# Minibinder design against a rhodanese domain-containing protein from Porticoccaceae bacterium

Target sequence: MDYLNLENLKLLSSHLKIIDLRHPNEASSLRINQKNIEVLSIPYYLLKTNLSNLNKETHYALYCKDGIMSRLQAGILKDKGFTKISVIRDLSEQT

Starting binder: PSEEEIRELKRDIINAKRTIRRIKRYIREEESPEIVEYRKENLMLAMRLLAELKRELAEAEAQQ

None of these binders was made or tested, and all structures and binding effects are computed predictions.

## 1. N15→K and Y38→F

Predicted binding after N15→K in helix 1 and Y38→F in helix 2 was stronger. Like asparagine, K15 lay against target D66 and I68. Y38 had hydrogen-bonded to the target's Y44 backbone and Q73 while touching Y44, Y45 and K48. Lacking the hydroxyl, F38 settled against target Y45, L46 and T49, a patch that plausibly suited a nonpolar ring. Binder R18 also gained a salt bridge to target D66. Neither change could be credited alone, and both entered the baseline.

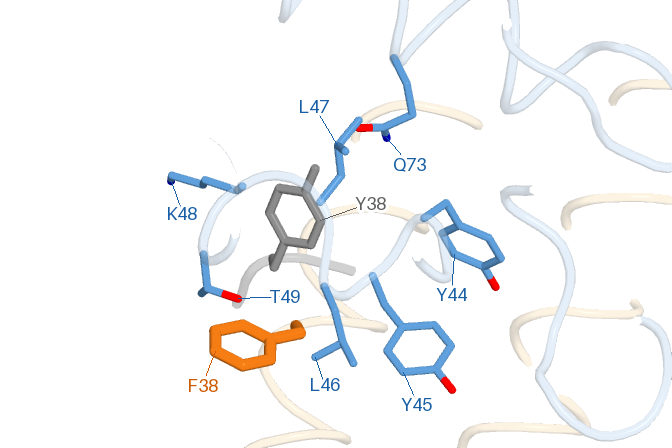
Y38→F near target Y44, Y45, L46, T49 and Q73, with the old side chain gray, the new one orange and target residues blue. Each close-up shows one of several predicted models, with close polar atoms joined by dashes; the description keeps to bonds found in a majority of the models.

## 2. L49→I

Swapping in L49→I on helix 2 left a much weaker predicted binder. Leucine had rested against target I68, R71 and L72, but the mutant could not be placed reliably. Isoleucine branches closer to the backbone, which may have spoiled the fit or the helix.

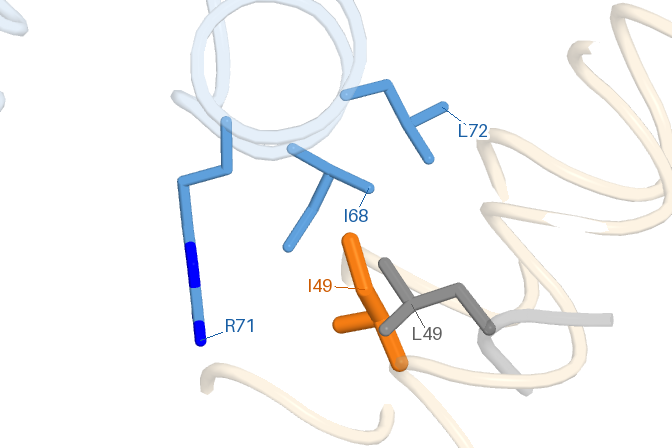
L49→I beside target I68, R71 and L72.

## 3. R18→I and L53→M

It seemed from the modelling that R18→I and L53→M left affinity lower. On helix 1, I18 only grazed target D66, where arginine had formed a salt bridge. On helix 2, M53 brushed target I68 and R71, remaining peripheral like leucine. The lost charge pair was a plausible cause, though it was not isolated.

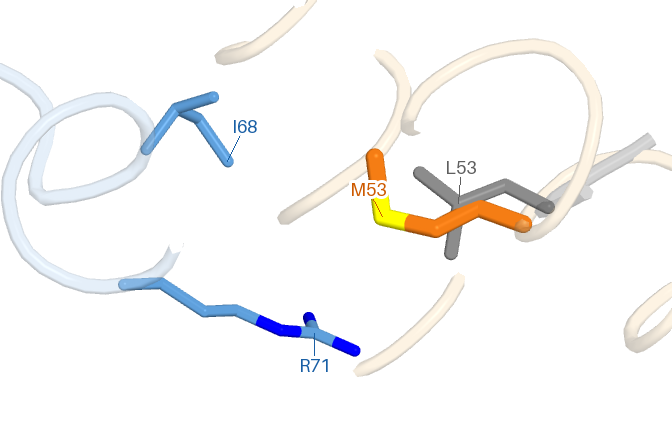
L53→M beside target I68 and R71.

## 4. E41→Q

With E41→Q in helix 2, predicted affinity fell sharply, and the binding mode became uncertain. Glutamate had made only marginal contact with target K48. Losing its attraction to that lysine may have mattered, but so light a contact did not explain the size of the drop.

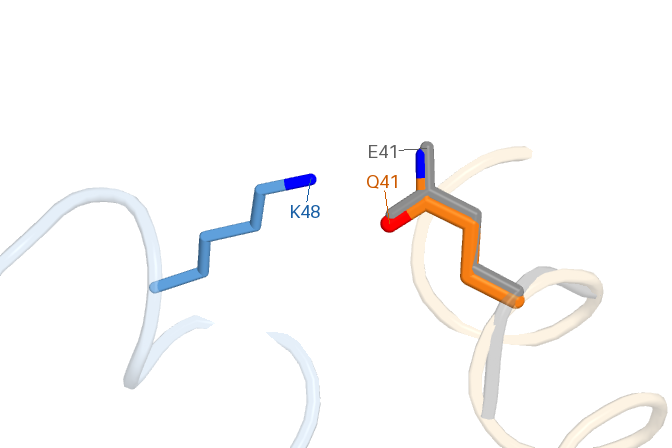
E41→Q near target K48, overlaid on the baseline pose.

## 5. R22→Y

Computed binding after R22→Y in helix 1 was weaker. The side chain traded a salt bridge with target D66 for contact with target Y44, and binder T19 and F38 lost touch with target M69 and T49, respectively. Aromatic contact apparently did not repay the lost charge pair.

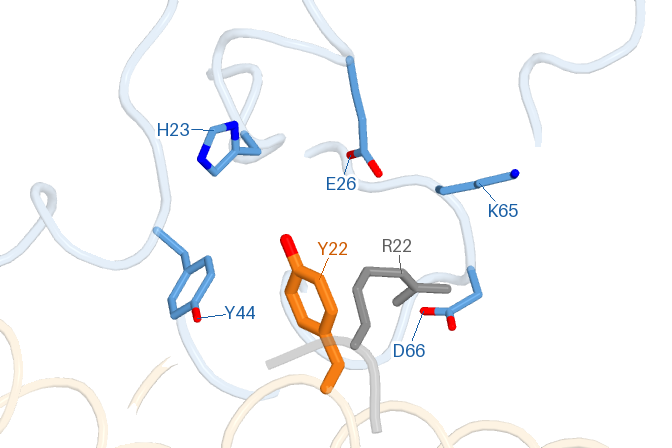
R22→Y among target H23, E26, Y44, K65 and D66.

## 6. F38→W and L45→I

Introducing F38→W and L45→I, both in helix 2, gave a far weaker predicted binder with no dependable placement. F38 had fitted against target Y45, L46 and T49, and L45 against target L72. Either the larger ring or the altered branching could have disturbed the fit.

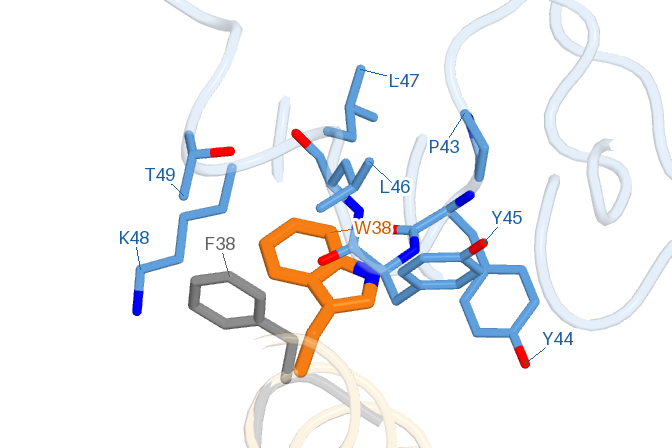
F38→W near target Y45, L46 and T49, overlaid on the baseline pose.

## 7. A16→Q and L49→I

It appeared that A16→Q and L49→I left predicted affinity much lower, with the pose unresolved. A16, on helix 1, had only skimmed target I68. Since L49→I had done comparable damage alone, this mutant revealed little about glutamine at position 16.

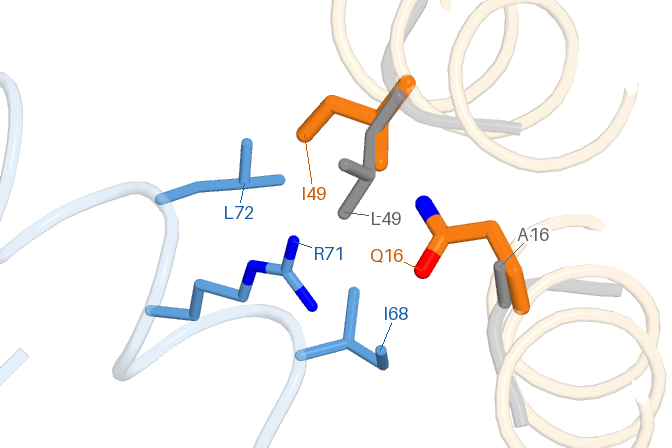
L49→I and A16→Q with target I68, R71 and L72, overlaid on the baseline pose.

## 8. I35→W

With I35→W in helix 2, computed affinity dropped steeply. Isoleucine had leaned on target Y45, whereas the mutant found no convincing position on the target. Tryptophan may have been too bulky beside that ring.

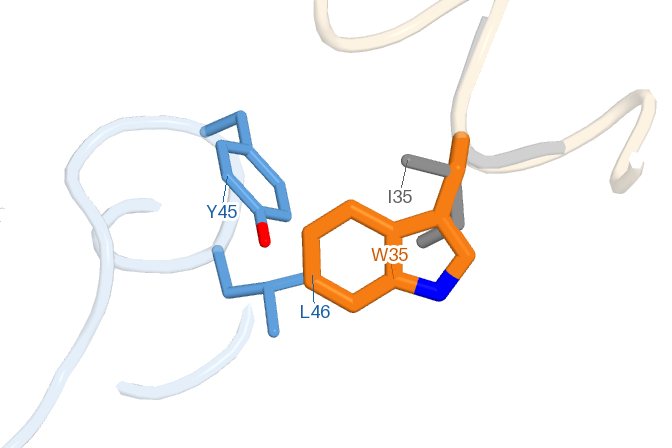
I35→W near target Y45 and L46, overlaid on the baseline pose.

## 9. L49→Y

Predicted binding after L49→Y was stronger. Tyrosine kept leucine's contacts with target I68 and L72 and added a hydrogen bond to target R71. A nonpolar body with a polar tip seemed to suit this mixed surface, and like leucine it avoided isoleucine's early branch. Elsewhere, binder N42 reached target M69, while binder K15 came near the similarly charged target R71. Y49 joined the baseline.

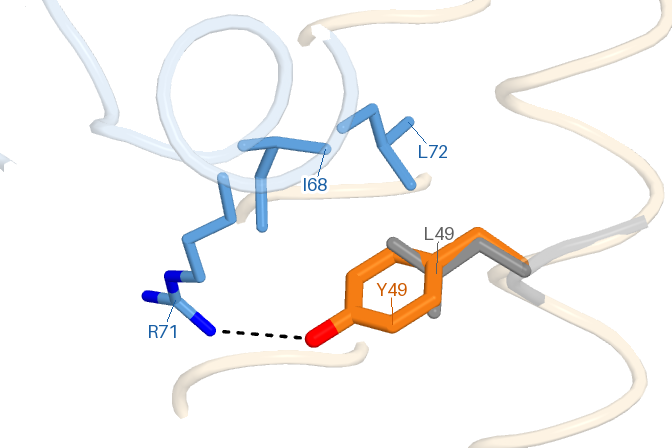
L49→Y beside target I68, R71 and L72.

## 10. K15→I

Substituting K15→I was expected to leave a much weaker binder. Isoleucine still touched target D66 and I68 and removed the positive charge near R71, although binder T19 lost contact with target M69. These shifts did not readily explain so large a loss. A position next to an aspartate may prefer a polar, non-acidic side chain.

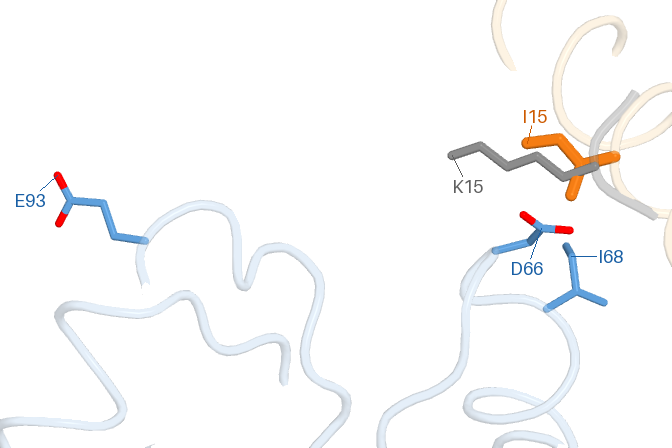
K15→I near target D66, I68 and E93.

## 11. R18→Y and R22→F

The modelling suggested that R18→Y and R22→F left affinity far lower, and it yielded no trustworthy complex. Both arginines had formed salt bridges with target D66, and R22 also paired with target E26, despite lying near K65. Aromatic rings could not supply those charge pairs, a likely reason for the loss.

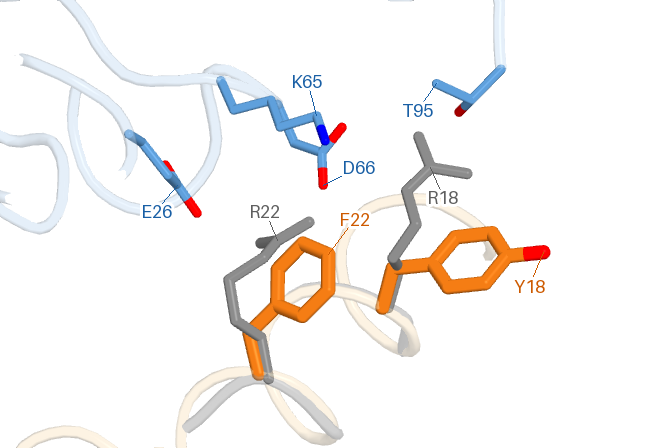
R18→Y and R22→F near target E26, K65 and D66, overlaid on the baseline pose.

## 12. D12→S

With D12→S in helix 1, predicted affinity fell heavily, and the binder's placement became doubtful. Aspartate had formed a salt bridge with target R71. Short, neutral serine could not reproduce it, which suggested that this pair anchored the helix.

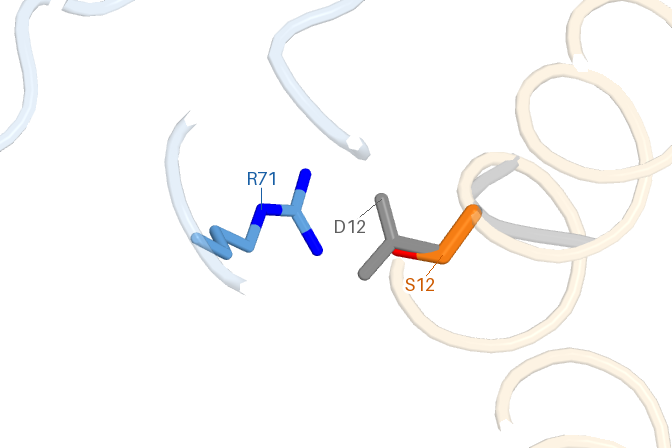
D12→S near target R71, overlaid on the baseline pose.

## 13. K15→D and I35→A

Modelled binding after K15→D and I35→A was much weaker, with no reliable arrangement of the chains. Aspartate would have put a negative charge beside target D66, while alanine removed most of the side chain that had met target Y45. Either could have been responsible.

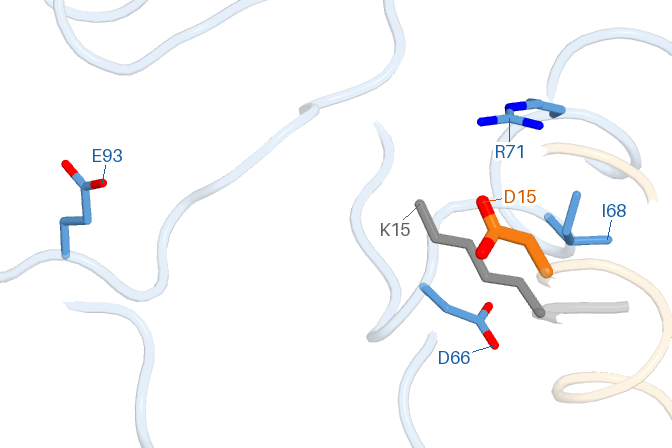
K15→D near target D66, I68, R71 and E93.

## 14. Y26→L

Swapping in Y26→L on helix 1 left a far weaker predicted binder whose position was uncertain. Tyrosine had lain against target H23 and hydrogen-bonded to target E26. Leucine offered neither a flat ring nor a hydroxyl, and both may have mattered.

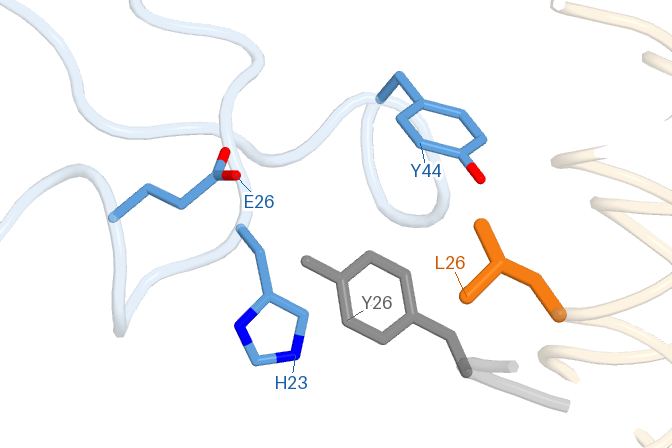
Y26→L near target H23, E26 and Y44, overlaid on the baseline pose.

## 15. E5→R

It seemed that E5→R left predicted affinity about where it was. Neither residue, early in helix 1, made lasting contact with the target, which probably explained why charge reversal was tolerated. The baseline kept E5.

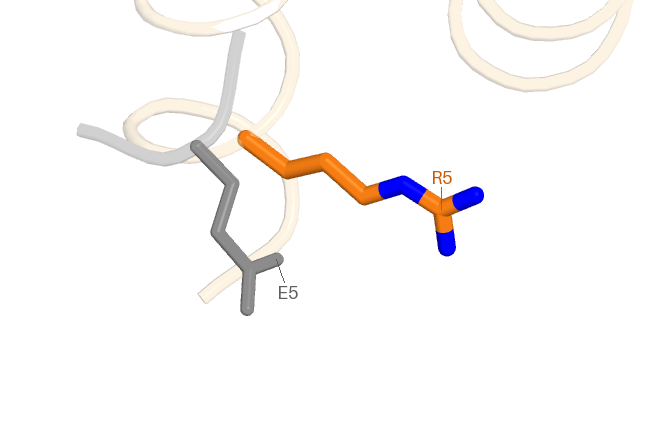
E5→R, with no target residue close enough to be drawn.

## 16. N42→F

With N42→F in helix 2, computed affinity fell. Asparagine had touched target Y44 and M69 and hydrogen-bonded to Q73. Phenylalanine spread across those residues and also reached Y45 and I76, but lost the hydrogen bond, while binder T19 parted from target M69. Broader contact apparently did not compensate for depriving Q73 of this polar partner.

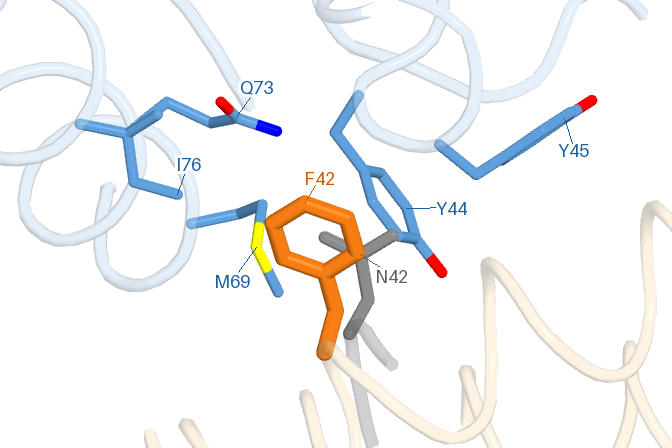
N42→F among target Y44, Y45, M69, Q73 and I76.

## 17. R39→L

Predicted binding after R39→L in helix 2 was much stronger. Arginine had contacted only target Y45, whereas leucine nestled against both Y44 and Y45. A compact, uncharged side chain plausibly suited these rings better. Binder N42 and Y26 also gained close contact with target Y45 and E26, respectively, although binder R22 lost its salt bridge to E26. L39 was carried forward.

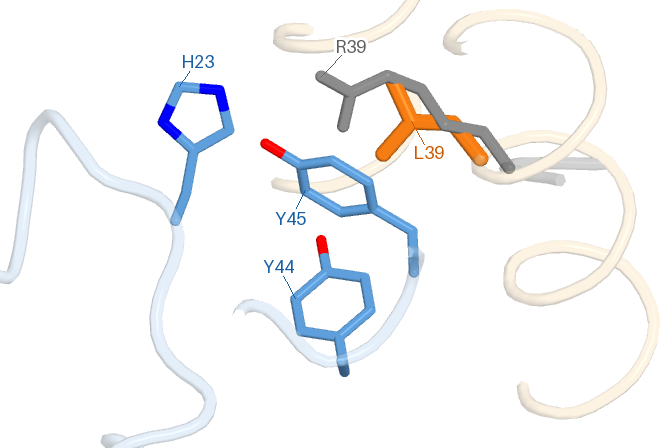
R39→L near target H23, Y44 and Y45.

## The final design and what the target favors

The best design combined N15→K, Y38→F, L49→Y and R39→L. It was predicted to bind far more strongly than the starting binder, with a confidently modelled interface.

Final binder: PSEEEIRELKRDIIKAKRTIRRIKRYIREEESPEIVEFLKENLMLAMRYLAELKRELAEAEAQQ

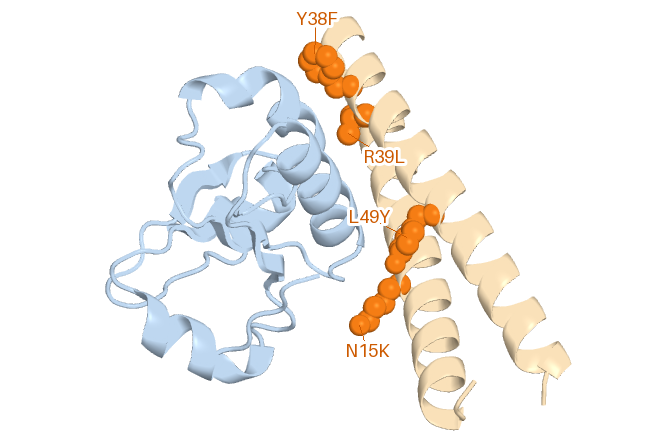
The final complex, with the target pale blue, the binder pale orange and side chains changed from the start as orange spheres.

On binder helix 1, the predictions favored charged and polar partners: acidic D12 for target R71, basic R18 and R22 for target D66, K15 against target D66 and I68, and the ring and hydroxyl of Y26 for target H23 and E26.

On helix 2, they favored well-fitted nonpolar side chains: I35, F38 and L39 around the target's Y44–L46 stretch, and L45 against target L72. Polar groups were preferred where the target offered a partner, with N42 bonding to target Q73, Y49 bonding to target R71 while covering I68 and L72, and E41 forming a salt bridge with target K48 in the final model.

The predictions argued against neutralizing D12, E41 or R22, and against isoleucine at 15 or 49, leucine at 26, tryptophan at 35 and phenylalanine at 42. Evidence on positions 18, 38 and 45 was less direct, since they changed only in pairs. Overall, the models favored a close fit that preserved key polar pairings over simply adding hydrophobic surface.